Antibody Fv variants against a Chloroflexota Lrp/AsnC family transcriptional regulator

The site on this Lrp/AsnC family transcriptional regulator from Chloroflexota poses a mixed chemical problem. Its helices and adjoining loops present acidic and basic side chains along with a small nonpolar patch. A binder has to cover that patch while providing partners for any charges it shields from water.

Target sequence: MDEIDRQIIELLQNDGRLSNAALAEKVGLTTSTVYERVRKLERKGIIKGYVAVVDAEALGKPITAFIRLSVSGLTENYVESKNKVMEIALAEPDVLECHGVAGEDCYVLKVRVASPKELERLIERIRTQASISRSTTNIVLSTFKENTVVIPAVEAWVKVPIR

Starting Fv: VH: QVELVQSGAEVKKPGESLKISCKGSGYSDSYSSAGWVRQAPGKGLEWMGEIDLGDGSTEYSPSFQGQVTISADKSISTAYLQWSSLKASDTAMYYCARSFRQVRAFFYWGQGTLVTVSS VL: DIALTQPASVSGSPGQSITISCTGTSSDPDYVFVISWYQQHPGKAPKLMIYEDKFQKSGVSNRFSGSKSGNTASLTISGLQAEDEADYYCSSYDRVDKETVFGGGTKLTVL

HC and LC denote the binder's heavy and light chains, and numbering is sequential along each chain rather than by an antibody scheme. Every verdict on binding comes from a predicted interface score, and the structures too are computed, not measured.

In the starting model, HC S28 and Y31 lie against target P93, while HC F100, V103 and F107 of CDR-H3 gather around target L90. The LC faces the charged regions, with CDR-L1 and CDR-L3 at target R43 and CDR-L2 at target E87.

Trial 1 combines HC S28N with LC Y31A and gives a better predicted binder. In CDR-H1, asparagine rests on target P93 as serine did. In CDR-L1, the tyrosine only grazed target R43, whereas alanine sits against it, although LC D30 loses its salt bridge to target K40. The smaller side chain may let the loop approach more closely, but neither substitution is tested alone. Both are carried forward.

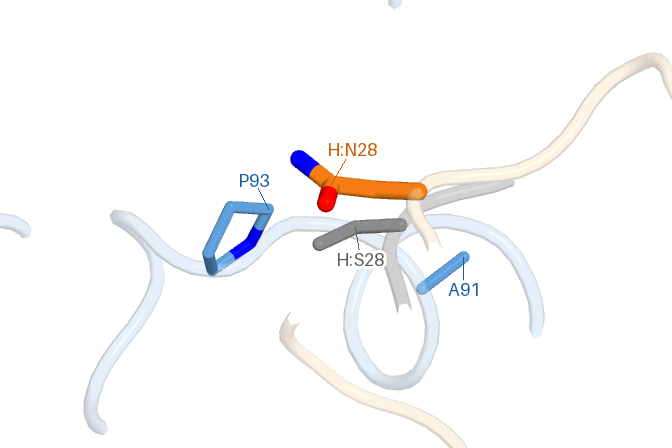
HC S28N beside target A91 and P93, with the old side chain in gray, the new one in orange and target residues in blue. Only one of the repeated predictions is pictured each time, with dashes for its possible hydrogen bonds; the description keeps to bonds found in a majority of the models.

Trial 2, HC V103L with LC S58G, is strongly disfavored by the calculation. In the best design so far, HC V103 touches target L90, and LC S58 lies against target N83 and K84 while hydrogen bonding to E87 through backbone and side chain. Glycine removes the hydroxyl and leucine adds bulk, but the variant cannot be placed reliably on the target, so the cause stays open.

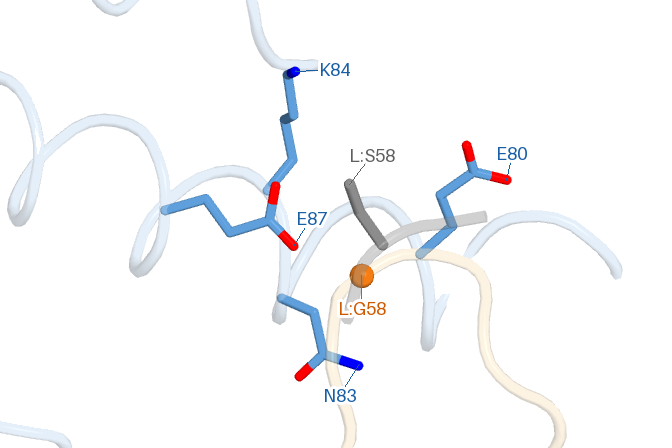
LC S58G with target E80, N83, K84 and E87.

In trial 3, LC S58R and LC D97L make a far poorer predicted binder. Arginine replaces the compact serine at target E87, and leucine removes the CDR-L3 carboxylate that pairs with target R43. Crowding and a lost charge pair are both plausible, though there is no dependable model of this complex in which to check them.

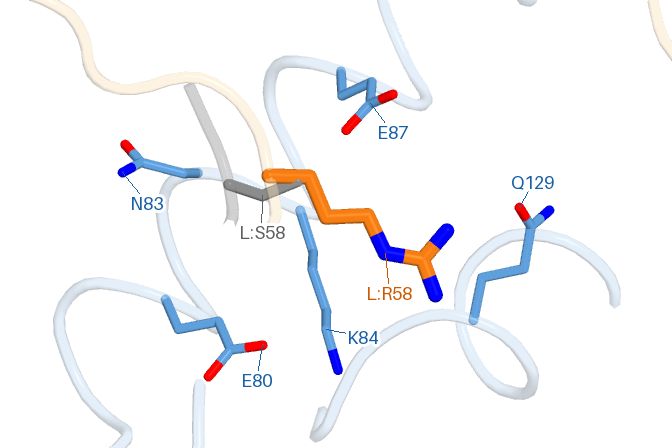
LC S58R with target E80, N83, K84, E87 and Q129.

Trial 4 makes LC D94N alone, and the result is inferior by the score. The CDR-L3 aspartate forms a salt bridge with target R43, while asparagine finds no lasting contact. LC D97 also loses its bridge to that arginine, and LC Q56 bonds to target N83 through its side chain instead of its backbone. Since the amide is nearly the size of the acid, charge is probably what matters here.

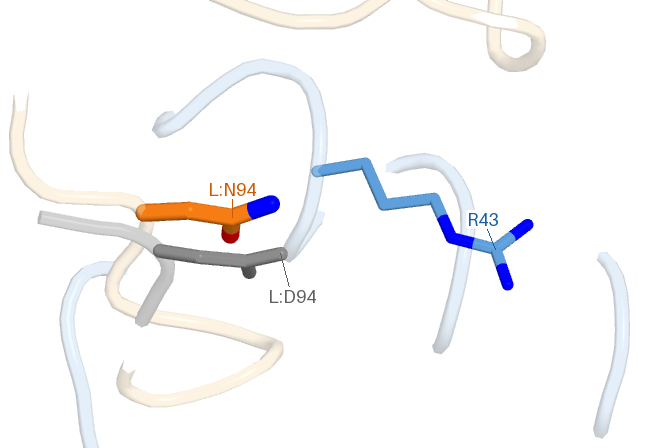
LC D94N with target R43.

Trial 5 pairs HC V103M with LC K57H and is computed to be very unfavorable. Beforehand, the valine contacts target L90, and the CDR-L2 lysine only brushes target N83 and E87. Afterward, no trustworthy bound arrangement emerges. As in trial 2, a longer residue at HC 103 may fit poorly, but again a second substitution could be responsible.

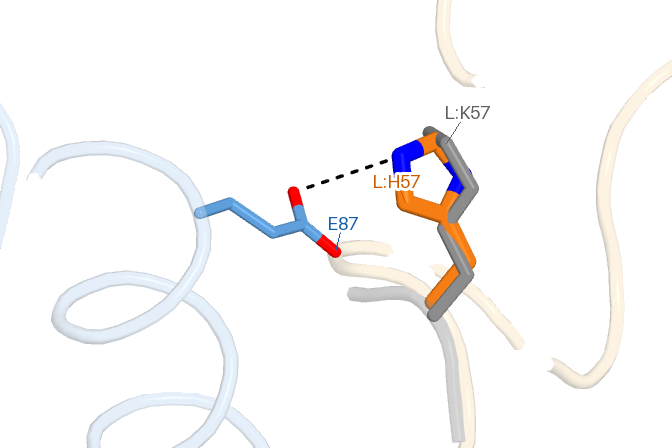
LC K57H with target E87.

With HC G54S, trial 6 scores about level with the best design so far. Neither residue at this CDR-H2 position makes a persistent contact with the target, and the glycine stays.

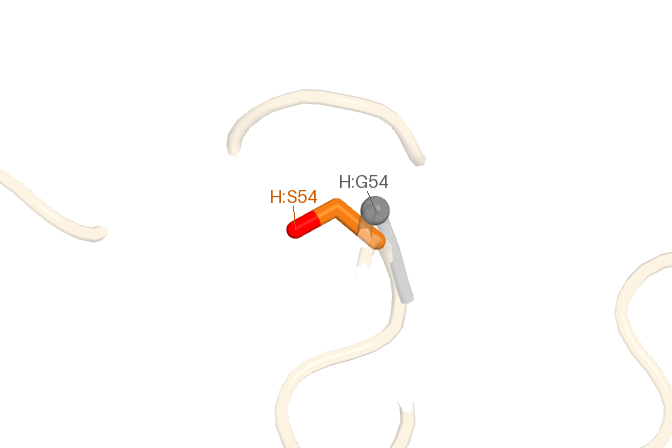
HC G54S, with no target residue near enough to draw.

Trial 7 introduces HC D55S and HC F100Y, a pair favored by the calculation. HC 55, in CDR-H2, has no stable contact before or after. Tyrosine covers target L90 and A91 as phenylalanine did, keeping an aromatic ring on the nonpolar patch, while HC N28 slips off target P93. These contacts do not explain the gain or assign it to either substitution. Both join the best design so far.

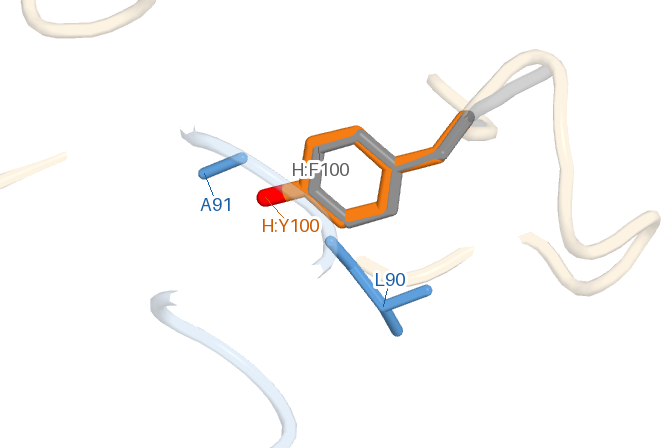
HC F100Y with target L90 and A91.

Trial 8, LC F55E, yields a poorer predicted binder. This CDR-L2 position touches target M86 with either side chain, but a carboxylate is presumably a worse neighbor for methionine than a nonpolar ring is. Elsewhere, LC R95 loses contact with target E42 and HC N28 returns to target P93. The phenylalanine is retained.

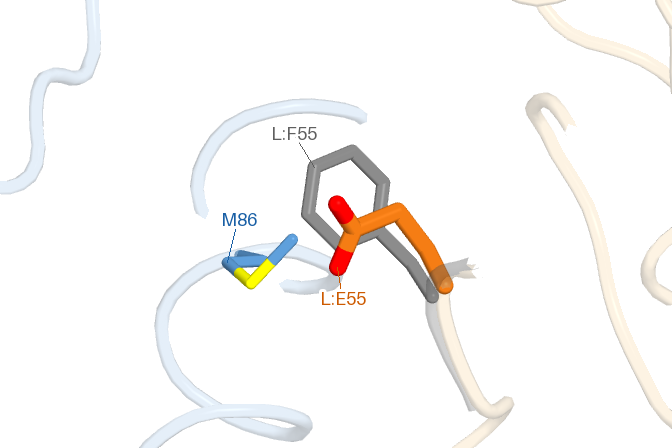
LC F55E with target M86.

In trial 9, HC Y31V is superior by the score. The CDR-H1 tyrosine lay on target P93, and valine reaches both A91 and P93, which suggests that a compact branched side chain fits this edge of the patch more closely. HC N28 regains target P93 and LC S26 gains a hydrogen bond to target R43, while LC Y51 leaves target L90 and LC S58 leaves target K84. This variant becomes the best design so far.

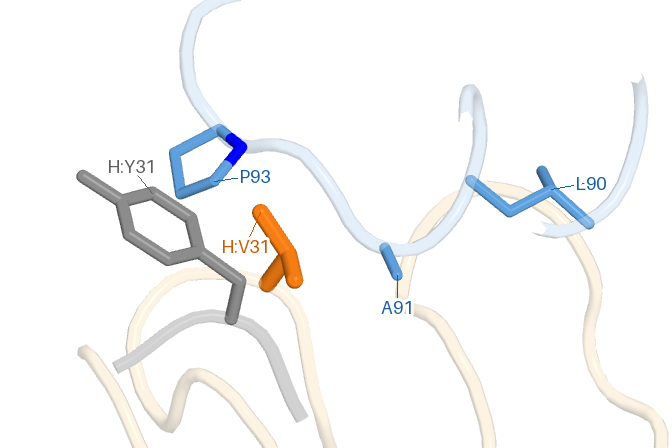
HC Y31V with target L90, A91 and P93.

Trial 10 applies HC N28S and HC F107I and is computed to be unfavorable. Serine keeps the contact with target P93. The phenylalanine ring spanned target E87 and L90, whereas isoleucine hardly reaches L90, and HC V31 also loses target A91. Reduced coverage of the patch is a likely cause, which a new salt bridge from LC K57 to target E87 does not appear to offset.

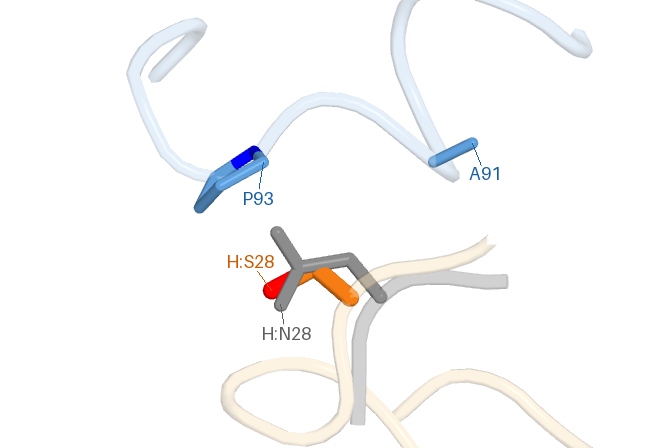
HC N28S with target A91 and P93.

LC D30Q and LC V96E, in trial 11, are far inferior by the score. Glutamine in CDR-L1 lies against target K44 as aspartate did. The CDR-L3 valine nestled among target R39, E42 and R43; glutamate keeps R43 and forms a salt bridge with R39, but gives up E42, and LC D97 loses its bridge to target R43. An extra acid near target E42 and the loop's own aspartates may unsettle this region, although the charge removed at LC 30 could also contribute.

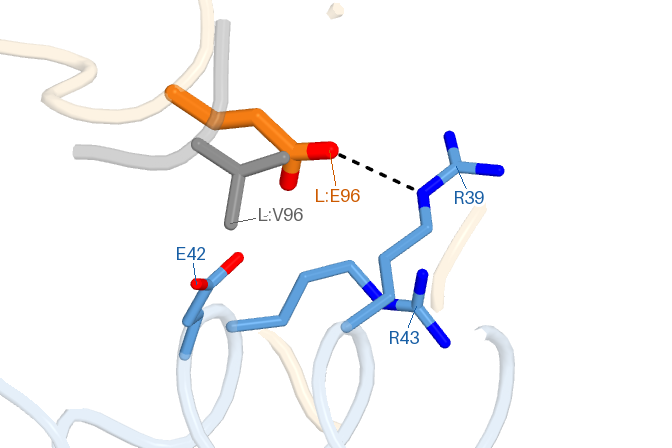
LC V96E with target R39, E42 and R43.

Trial 12 tests LC D97E, and predicted binding is essentially unchanged. The longer acid still pairs with target R43, and LC S58 picks up target K84. The position seems to accept either carboxylate, and aspartate remains in place.

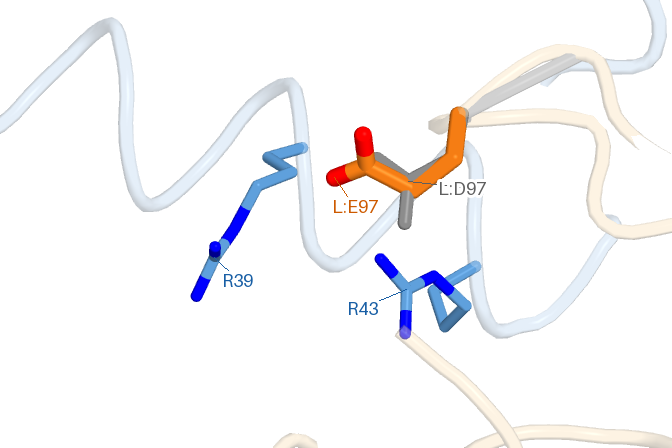
LC D97E with target R39 and R43.

Trial 13 makes HC N28S by itself, which is neutral in the calculation. Both residues rest on target P93. LC S58 gains contact with target K84 and LC R95 hydrogen bonds to the backbone of target E42, without evident benefit, so asparagine is kept. This result points to HC F107I as the source of the loss in trial 10.

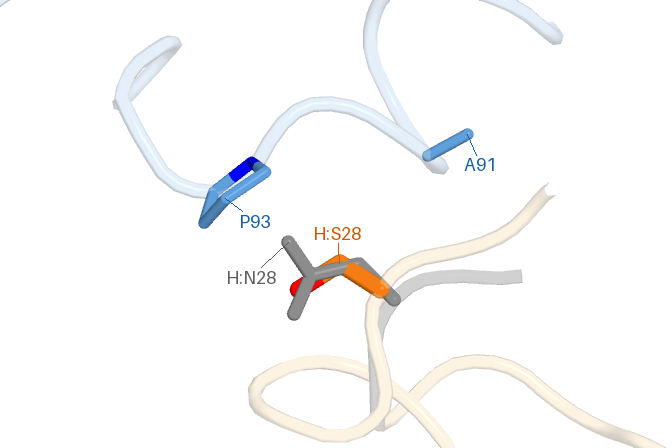
HC N28S with target A91 and P93.

Trial 14 joins HC F107L to LC S58N, and the calculation disfavors it. Like isoleucine, leucine loses target E87 and only skims L90. Asparagine at LC 58 touches target N83 and K84 and keeps the backbone hydrogen bond to E87, but not the side-chain one. The hydrogen bonds from LC G59 to target E80 and LC S26 to target R43 also disappear, while LC K57 again pairs with target E87. Either substitution could account for the decline.

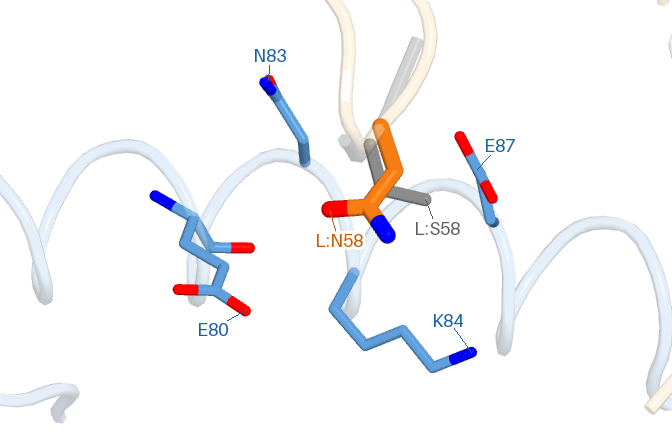
LC S58N with target E80, N83, K84 and E87.

In trial 15, HC S30Y leaves the score about where it was. The CDR-H1 serine is in marginal contact with target P93, and tyrosine makes no consistent contact, so its ring apparently adds nothing to the interface. LC S58 gains target K84, LC S26 loses its bond to target R43, and the substitution is not adopted.

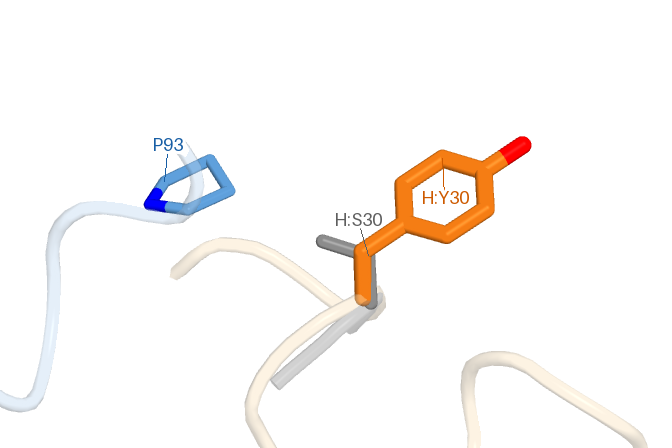
HC S30Y with target P93.

Trial 16 combines LC S58G with LC D94E and produces a much poorer predicted binder. Glutamate preserves the salt bridge to target R43, though LC S26 loses its hydrogen bond there. Glycine retains the backbone bond to target E87 but gives up the side-chain bond and the contact with target N83. Those losses, together with trial 2, make glycine the likelier cause, without ruling out a cost from the longer acid.

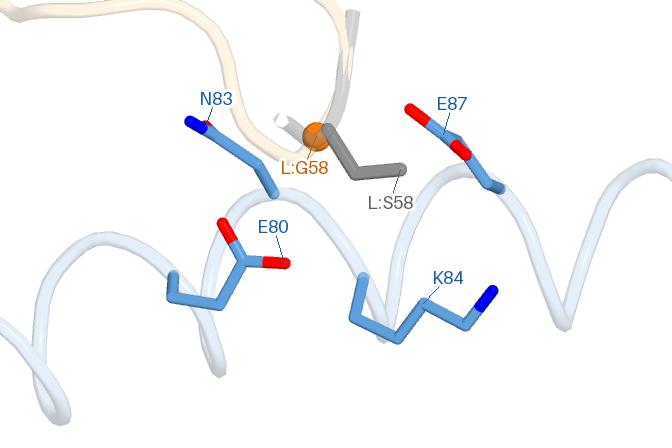
LC S58G with target E80, N83, K84 and E87.

The best design overall is that of trial 9, carrying HC S28N, Y31V, D55S and F100Y together with LC Y31A. It is a far better predicted binder than the start, and its interface is modelled with confidence.

Final Fv: VH: QVELVQSGAEVKKPGESLKISCKGSGYNDSVSSAGWVRQAPGKGLEWMGEIDLGSGSTEYSPSFQGQVTISADKSISTAYLQWSSLKASDTAMYYCARSYRQVRAFFYWGQGTLVTVSS VL: DIALTQPASVSGSPGQSITISCTGTSSDPDAVFVISWYQQHPGKAPKLMIYEDKFQKSGVSNRFSGSKSGNTASLTISGLQAEDEADYYCSSYDRVDKETVFGGGTKLTVL

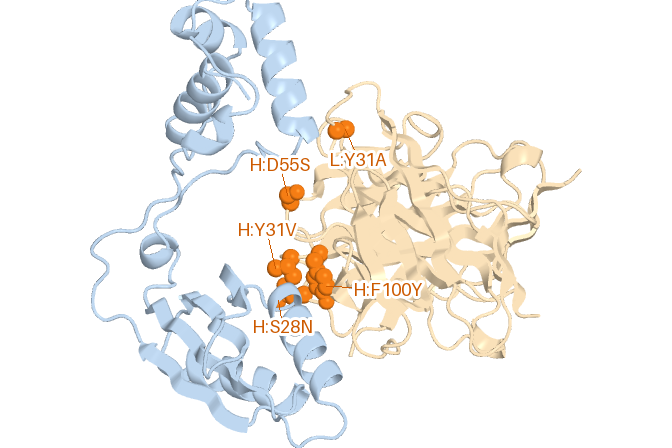
The whole final complex, with the target in pale blue, the binder in pale orange and side chains that differ from the start as orange spheres.

On the nonpolar patch of target L90, A91 and P93, the predictions favor aromatic rings at HC 100 and 107 with compact valines at HC 31 and 103. Of these, only valine at HC 31 is shown to be a gain on its own. Target M86 appears to prefer the nonpolar ring of LC F55 to an acid. Around target R43, the favored design places the carboxylates of LC D1, D28, D94 and D97, with LC A31 and V96 supplying close packing and LC V32 a backbone hydrogen bond. The evidence for charge is clearest at LC 94, and LC 97 takes either acid. At target E87, the predictions favor serine at LC 58, which is small and bonds through both hydroxyl and backbone. Every variant that replaces it fares worse, though each also carries another substitution.

The calculations argue against neutralizing LC 94, putting an acid at LC 55 or exchanging the HC 107 ring for a branched aliphatic side chain. More tentatively, since the evidence comes from paired substitutions, they discourage a longer residue at HC 103 and an acid at LC 96. HC 28, 30 and 54 tolerate the single substitutions tried there. A new salt bridge is not enough to improve predicted binding in these variants when existing packing is lost along with it.